An arginine on the target's first helix stands out at this site: it borders a row of hydrophobic side chains, and two aspartates of the starting binder pair with it. The target is a bacterial DUF2750 domain-containing protein, and the design is an 89-residue minibinder.

Target: MKARHNLNALEDRVRPIADLCLQCFDEEMSTAAAQAERFFSEVIAHGSVWSIQDGEGFPTSTNLDGETAMPFWSLESRAQKVIDNVIAYNSFRTRRIELSEFLDRWLSGLKRDGLAVGINWSGKRAIGYDMTPENVRTRIEISR

Starting binder: PIEEEIDENLDWLPELYDRSPNGELTEEDLEKYDSLKELAKMVKEELKEARKENDEEDVSVLKEVLKVLKFAIRRLKKRGRRRIHTRRF

This is the structural model for those sequences.
């Protein structure tokens, strides 16, 4: 019935770690949300989406759950920062995609290939939100 | 039970903050990722039961545990990224 009484013995160990994790978690989530919001507003305002490519094609990344995403940025400068600061991406160059081309061709191709859209990945680990191509399409269409 | 599993992970979790984000995951890291996901599910169920019983002390501890586990899972999940070239659309 009350097997959980032993949980109280953990409180003094958990609280300091939870406080540290909460600070890091809030900062990381706030950054990712802000970057996702900026992605949509900037893409609509500029009419373009930025990718990166090399001679072989466009990069993707797969997480531990087996989910694969291809990253895109709302500004060339955001993409260039990732190229400059993330070793895995150092060999890529930015590429501009017209918003109409992104909507008409790229999102459909990503869906066909089972890829998510990486949204304004940033930082030394190139992290951020990933969204389905259909959710990205809907979000852009509603905001236009 | 769940207390011992939580306690064991409290010893390991601070190390997560000190690891290089660019390093490759070890086999141990992959095993811990799966274990953390399972533990988080168990903690969520215990939290639901504690809320039904209005056990504020257990609710407080379990919420803090769950936050720690979710953070660890998220950091490990992101370290599994790799590059795959795709042609064109």
């Amino acid at each position: 019935m009350k097997a959980r009484h032993n949980l109280n013995a953990l409180e003094d160990r958990v609280r300091p770690i939870a406080d540290l994790c909460l600070q890091c978690f809030d900062e990381e989530m706030s950054t990712a949300a802000a970057q996702a919001e900026r992605f949509f507003s900037e893409v609509i305002a500029h009419g373009s989406v930025w990718s990166i490519q090399d001679g072989e094609g466009f990069p993707t990344s797969t997480n531990l759950d087996g989910e694969t995403a291809m990253p895109f940025w709302s500004l060339e400068s955001r993409a260039q920062k990732v190229i400059d600061n993330v070793i895995a991406y150092n060999s890529f160059r930015t590429r501009r995609i017209e918003l109409s081309e992104f909507l008409d061709r790229w999102l459909s191709g990503l869906k066909r290939d089972g890829l998510a859209v990486g949204i304004n990945w940033s930082g030394k680990r190139a992290i951020g939100y990933d969204m389905t191509p259909e959710n990205v399409r809907t979000r852009i269409e509603i905001s236009r | 039970p769940i207390e011992e599993e939580i306690d064991e992970n409290l010893d390991w979790l601070p190390e997560l903050y000190d690891r290089s984000p660019n390093g490759e995951l070890t086999e141990e890291d992959l095993e811990k990722y799966d274990s953390l996901k399972e533990l988080a599910k168990m903690v969520k169920e215990e939290l639901k039961e504690a809320r039904k019983e209005n056990d504020e002390e257990d609710v407080s501890v379990l919420k803090e545990v769950l936050k720690v586990l979710k953070f660890a899972i998220r950091r490990l999940k992101k370290r599994g990224r790799r590059r795959i070239h795709t042609r064109r659309f």

All structures and binding effects here are predictions, so experiments might disagree. Substitutions are always in the binder, and each variant is built on and compared with the template, meaning the best design so far.

## Variant 1

E3L+L10D+E64D likely makes a poorer binder than the template, and its placement is uncertain. Binder L10 originally rests against target R13 and V14, while binder E64 pairs with target R15. Putting a charge against the valine could be costly, but the substitutions cannot be separated.

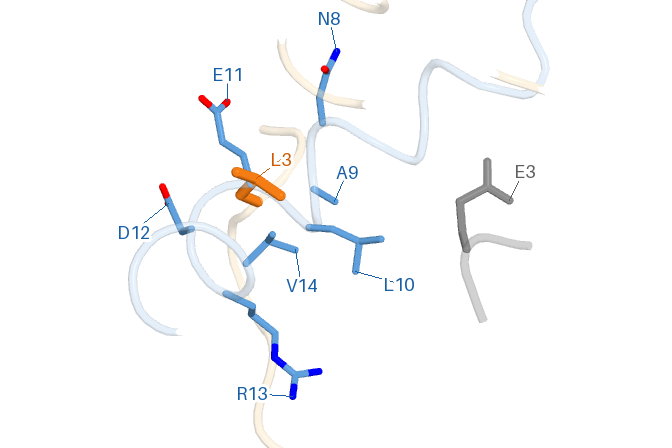
E3L overlaid on the earlier pose near target L10 and R13, with the old side chain gray, the new one orange and target residues blue. The close-ups each come from a single predicted structure, whose polar contacts are dashed; the text goes by what most predictions agree on, which may be fewer bonds.

## Variant 2

Following P14A, the complex shows greatly improved predicted binding. Proline only grazes target I17, whereas alanine packs against it and probably regularizes the first helix by restoring a backbone NH. Elsewhere, binder E24 gains a salt bridge to target R125, though some packing on target L64 goes. This becomes the template.

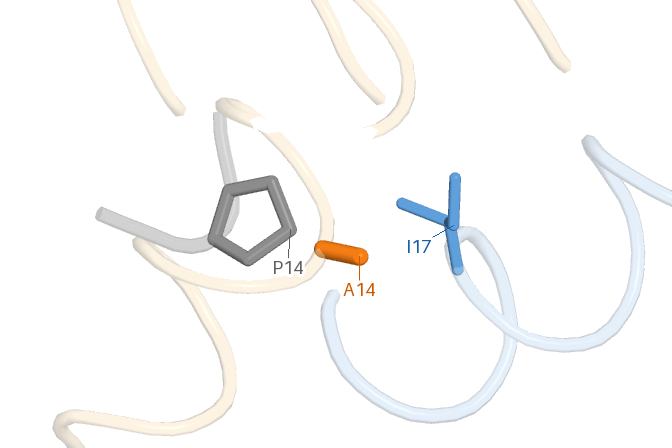
P14A beside target I17.

## Variant 3

With Y33F+R87V, the binder likely ranks above the template, and both carry forward. Phenylalanine stays against target L64 and D65 without tyrosine's hydrogen bond. Valine, a good strand former, keeps the backbone pairing with target F58 and packs against target T60 instead of L115. Either could supply the gain.

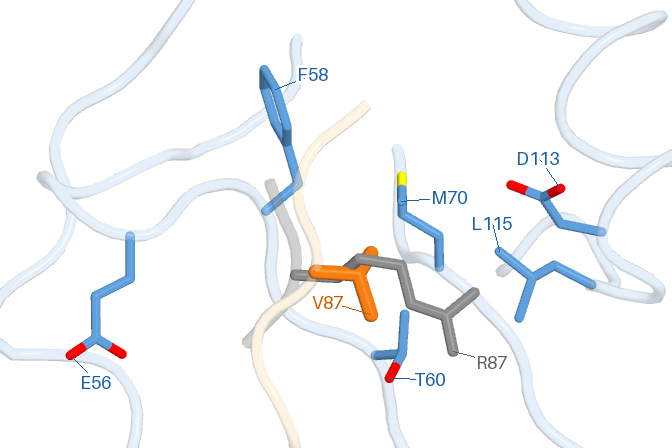
R87V with target F58, T60 and L115.

## Variant 4

In silico, the affinity of L10M+E57I+R82L declines relative to the template. Methionine loses leucine's contact with target I17, a plausible cost. Binder position 57 still only brushes target N8, and the new leucine's packing along target S61, T62 and N63 does not rescue the combination.

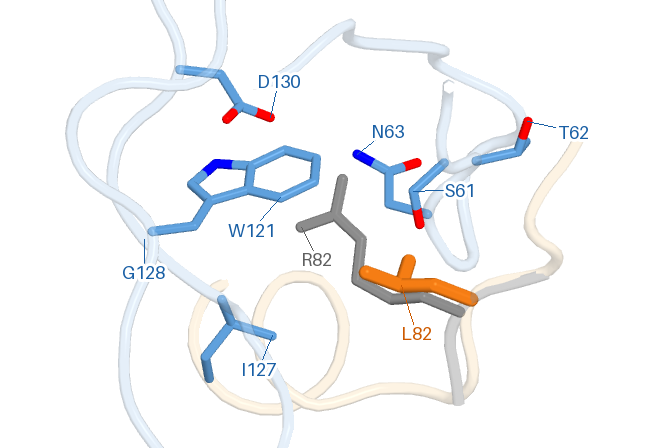
R82L with target S61, T62 and N63.

## Variant 5

Introduced into the template, D7N+F71I produces a large loss in predicted binding. Asparagine reduces the salt bridge with target R13 to a hydrogen bond and leaves target L10. Isoleucine still reaches target C21 and F25 and adds L22, so the missing charge, the missing aromatic ring or both may be responsible.

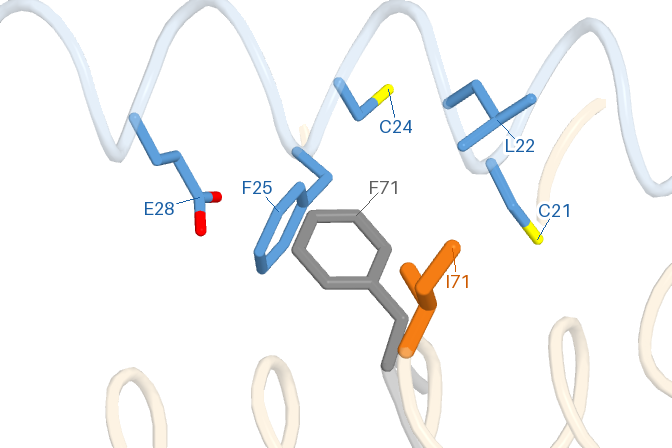
F71I with target C21, L22 and F25.

## Variant 6

E64H+R74F likely makes a better binder than the template and replaces it. Salt bridges to target R15 and E28 disappear, but histidine stays on target A18 and phenylalanine spreads across target E28, M29 and Y129. That broader packing may outweigh the ion pairs, which often contribute little when exposed to water.

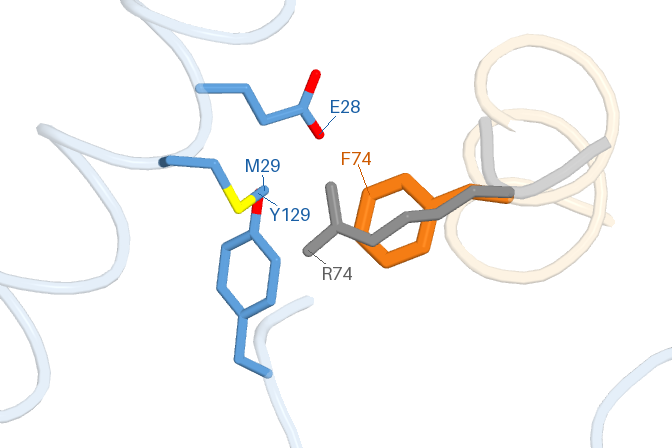
R74F with target E28, M29 and Y129.

## Variant 7

Following E3R+R82A, the modelled complex shows impaired binding. Binder position 3 shifts from target N6 and L7 to L7 and L10. Alanine gives up binder R82's hydrogen bonds to target S61 and salt bridge to target D130. Losing that network is a reasonable suspect, though the charge reversal could also contribute.

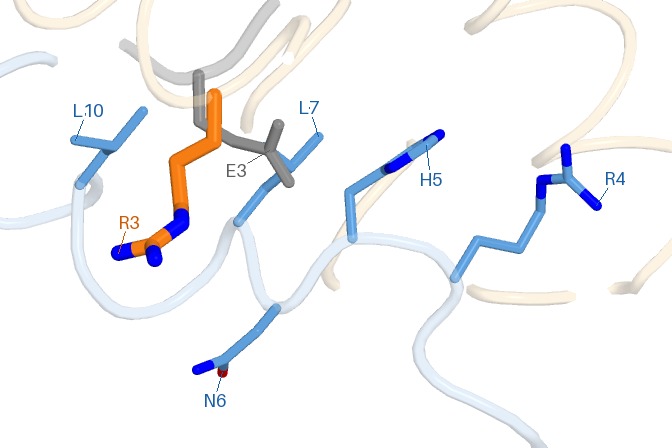
E3R with target N6, L7 and L10.

## Variant 8

With E3D+H85Q, the binder likely ranks alongside the template, which stays. Aspartate keeps the charge and the contacts with target N6 and L7, adding a hydrogen bond to the former's backbone. Binder position 85 holds target T60 through its main chain, which glutamine can do equally well.

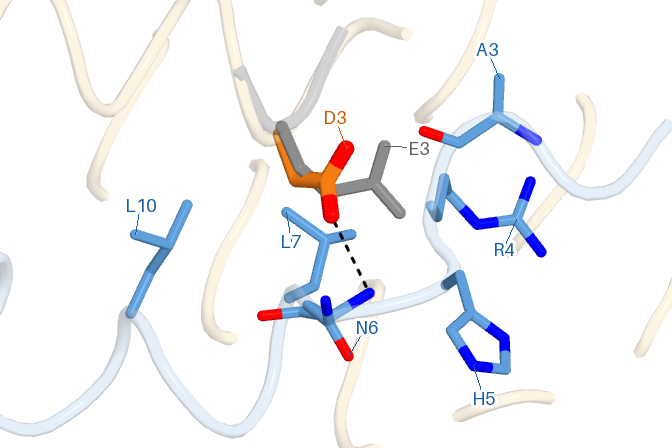
E3D with target N6 and L7.

## Variant 9

The computed affinity of I6T+F74L falls far below the template's. Threonine still meets target L10 but offers less hydrophobic surface. Leucine loses the ring's contacts with target E28, M29 and Y129 and merely skims target F25. Packing probably suffers on both binder helices involved.

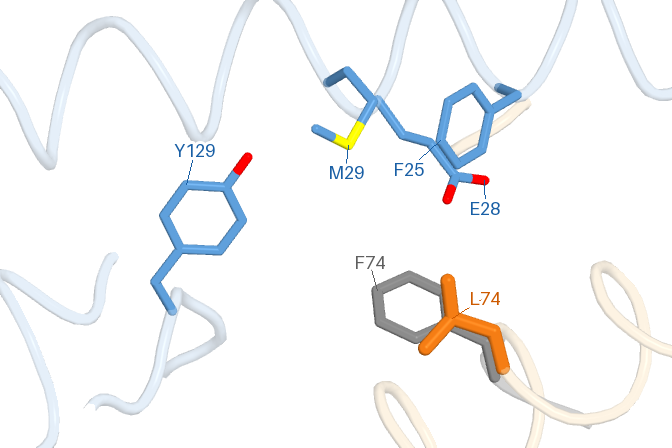
F74L with target F25, E28, M29 and Y129.

## Variant 10

Introduced into the template, E57Q+R81P+T86V produces a predicted gain in binding, and all three are kept. Glutamine retains the hydrogen bond to target N8 and adds packing, proline settles against target L64, and valine extends its contacts to target F92. Together these apparently outweigh binder F74 slipping off target M29 and Y129.

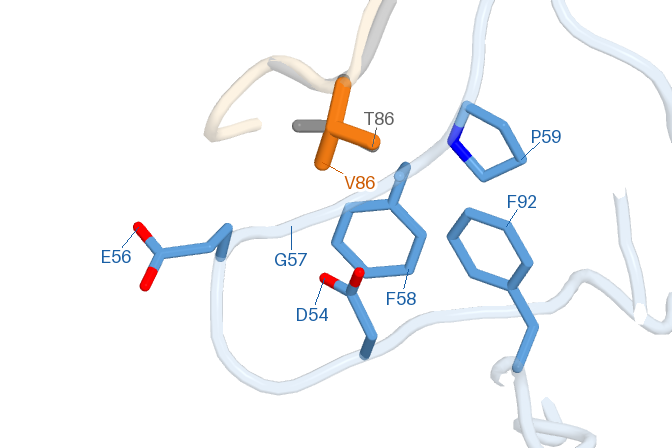
T86V with target E56, G57, F58 and F92.

## Variant 11

R83H is likely on par with the template and is not adopted. Arginine and histidine both pair with target T62 backbone to backbone, which probably explains why the exchange matters so little.

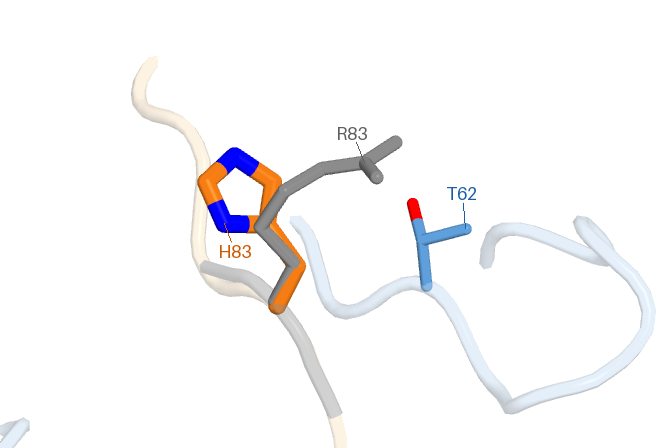
R83H beside target T62.

## Variant 12

Following E3L+N22L, the complex shows weaker predicted binding. Binder E3 hydrogen-bonds to the backbone of target N6 and touches target L7 and L10, while leucine keeps only the L7 contact. Binder position 22 is peripheral before and after, making E3L the likelier cause.

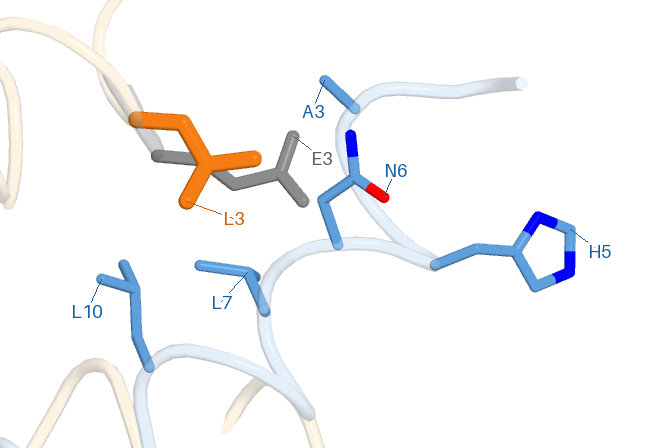
E3L with target N6, L7 and L10.

## Variant 13

With L10Q+Y17W, the binder likely ranks far below the template. Glutamine leaves target R13 and V14 to sit against P16 and I17. Tyrosine spans target I17, L20, C21 and C24, but tryptophan retains only C21. Binder D11 and A14 also lose their partners, suggesting that added polarity and bulk displace the helix.

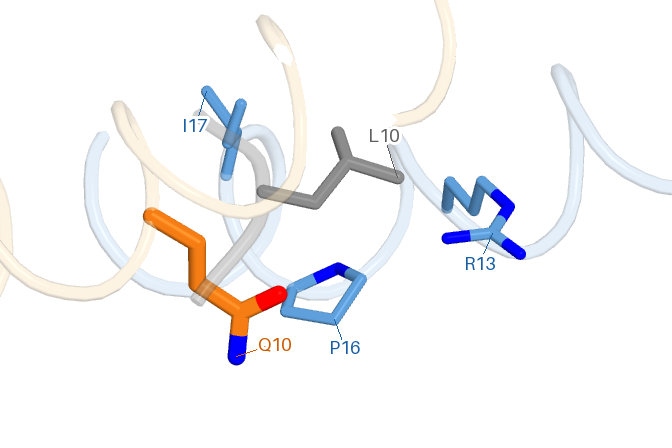
L10Q with target R13, P16 and I17, the old binder overlaid on the new pose.

## Variant 14

In silico, L13F lowers affinity relative to the template. Neither side chain makes much contact with target I17, so the local picture does not explain the result. Farther away, binder R75 replaces K78 in a salt bridge with target E28.

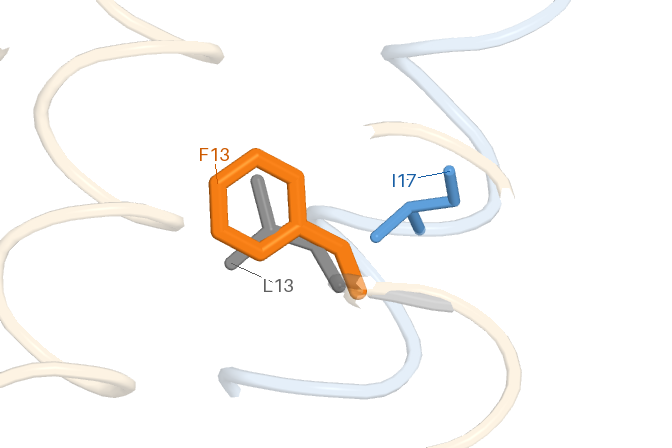
L13F beside target I17.

## Variant 15

Introduced into the template, D7Q+L10Y+K67R produces a steep loss in predicted binding. Glutamine trades the salt bridge with target R13 for a hydrogen bond, echoing D7N. Tyrosine bonds to that arginine's backbone but loses target V14. Either could outweigh binder R67's new contact with target L22.

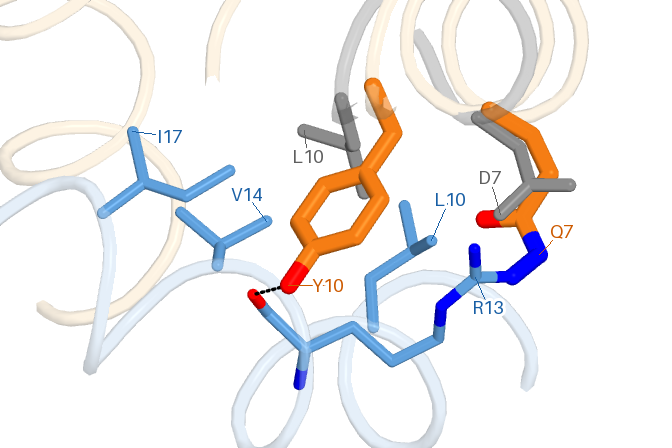
L10Y and D7Q with target L10, R13, V14 and I17.

## Variant 16

E24W+V68K+F71W likely makes a far poorer binder than the template, with no reliable placement. In the template, binder E24 is peripheral, but binder V68 sits on target I17, A18 and C21, and binder F71 covers target C21, C24, F25 and E28. Burying lysine beside an enlarged ring plausibly disrupts this largely nonpolar patch.

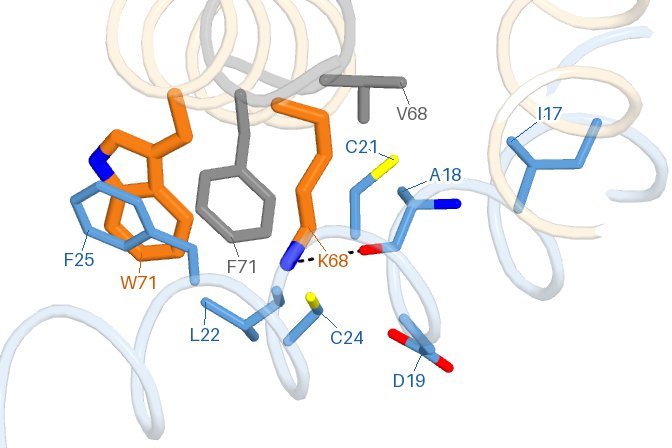
V68K and F71W with target I17, A18, C21 and F25.

## Variant 17

The computed affinity of Q57L+L76Y drops sharply from the template's. Leucine still touches target N8 but cannot hydrogen-bond to it, while tyrosine gains packing on target L64. Binder L10 loses target R13, and binder Y17 loses target L20 and C24, so a wider shift may contribute.

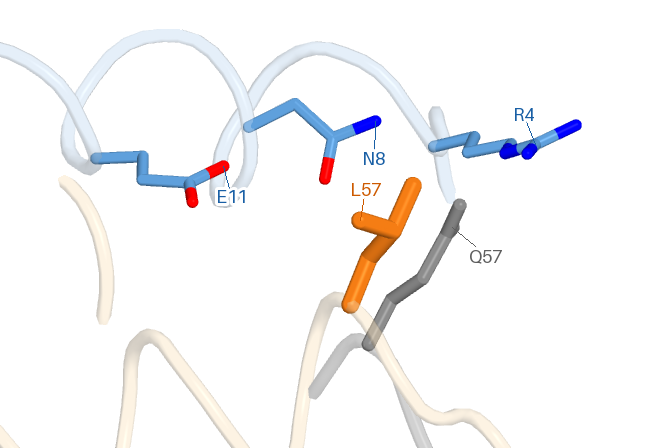
Q57L with target R4, N8 and E11.

## What the predictions favor

The best design is variant 10, carrying P14A+Y33F+E57Q+E64H+R74F+R81P+T86V+R87V, and it is predicted to bind far better than the start.

Final binder: PIEEEIDENLDWLAELYDRSPNGELTEEDLEKFDSLKELAKMVKEELKEARKENDEQDVSVLKHVLKVLKFAIFRLKKRGPRRIHVVRF

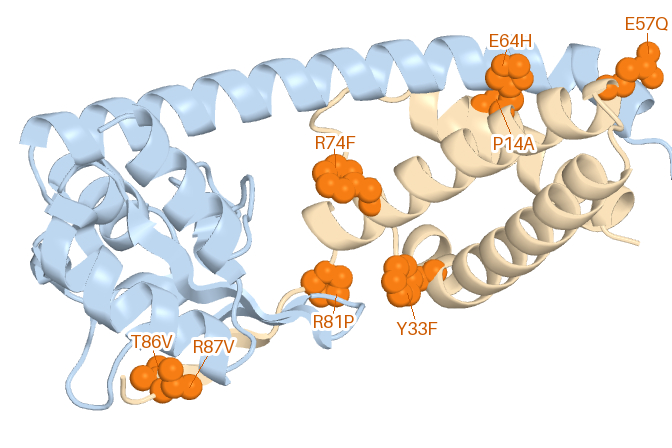
The final complex, with the target pale blue, the binder pale orange and side chains that differ from the start as orange spheres.

Along the target's helical face, the predictions favor closely fitting hydrophobic side chains: binder I6, L10, A14, Y17, V68 and F71, with F74 at the edge. Alanine at position 14 is the only gain isolated by a single substitution, so the other preferences are inferred from combinations and contacts. Around this core, the favored polar residues are binder D7 and D11 for target R13, an acid at binder position 3 for target N6, and a hydrogen-bonding side chain at position 57 for target N8.

Binder positions 83, 85 and 87 pair with the target's strand through their backbones, and the first two tolerate the replacements tried. The best design surrounds that pairing with binder P81, R82, V86 and V87, while binder F89 nestles against target F58, M70 and W106.

The predictions argue against charged or polar residues in the hydrophobic core, enlarging binder Y17 or F71 to tryptophan, neutralizing binder D7, and replacing binder E3, Q57 or R82 with nonpolar side chains.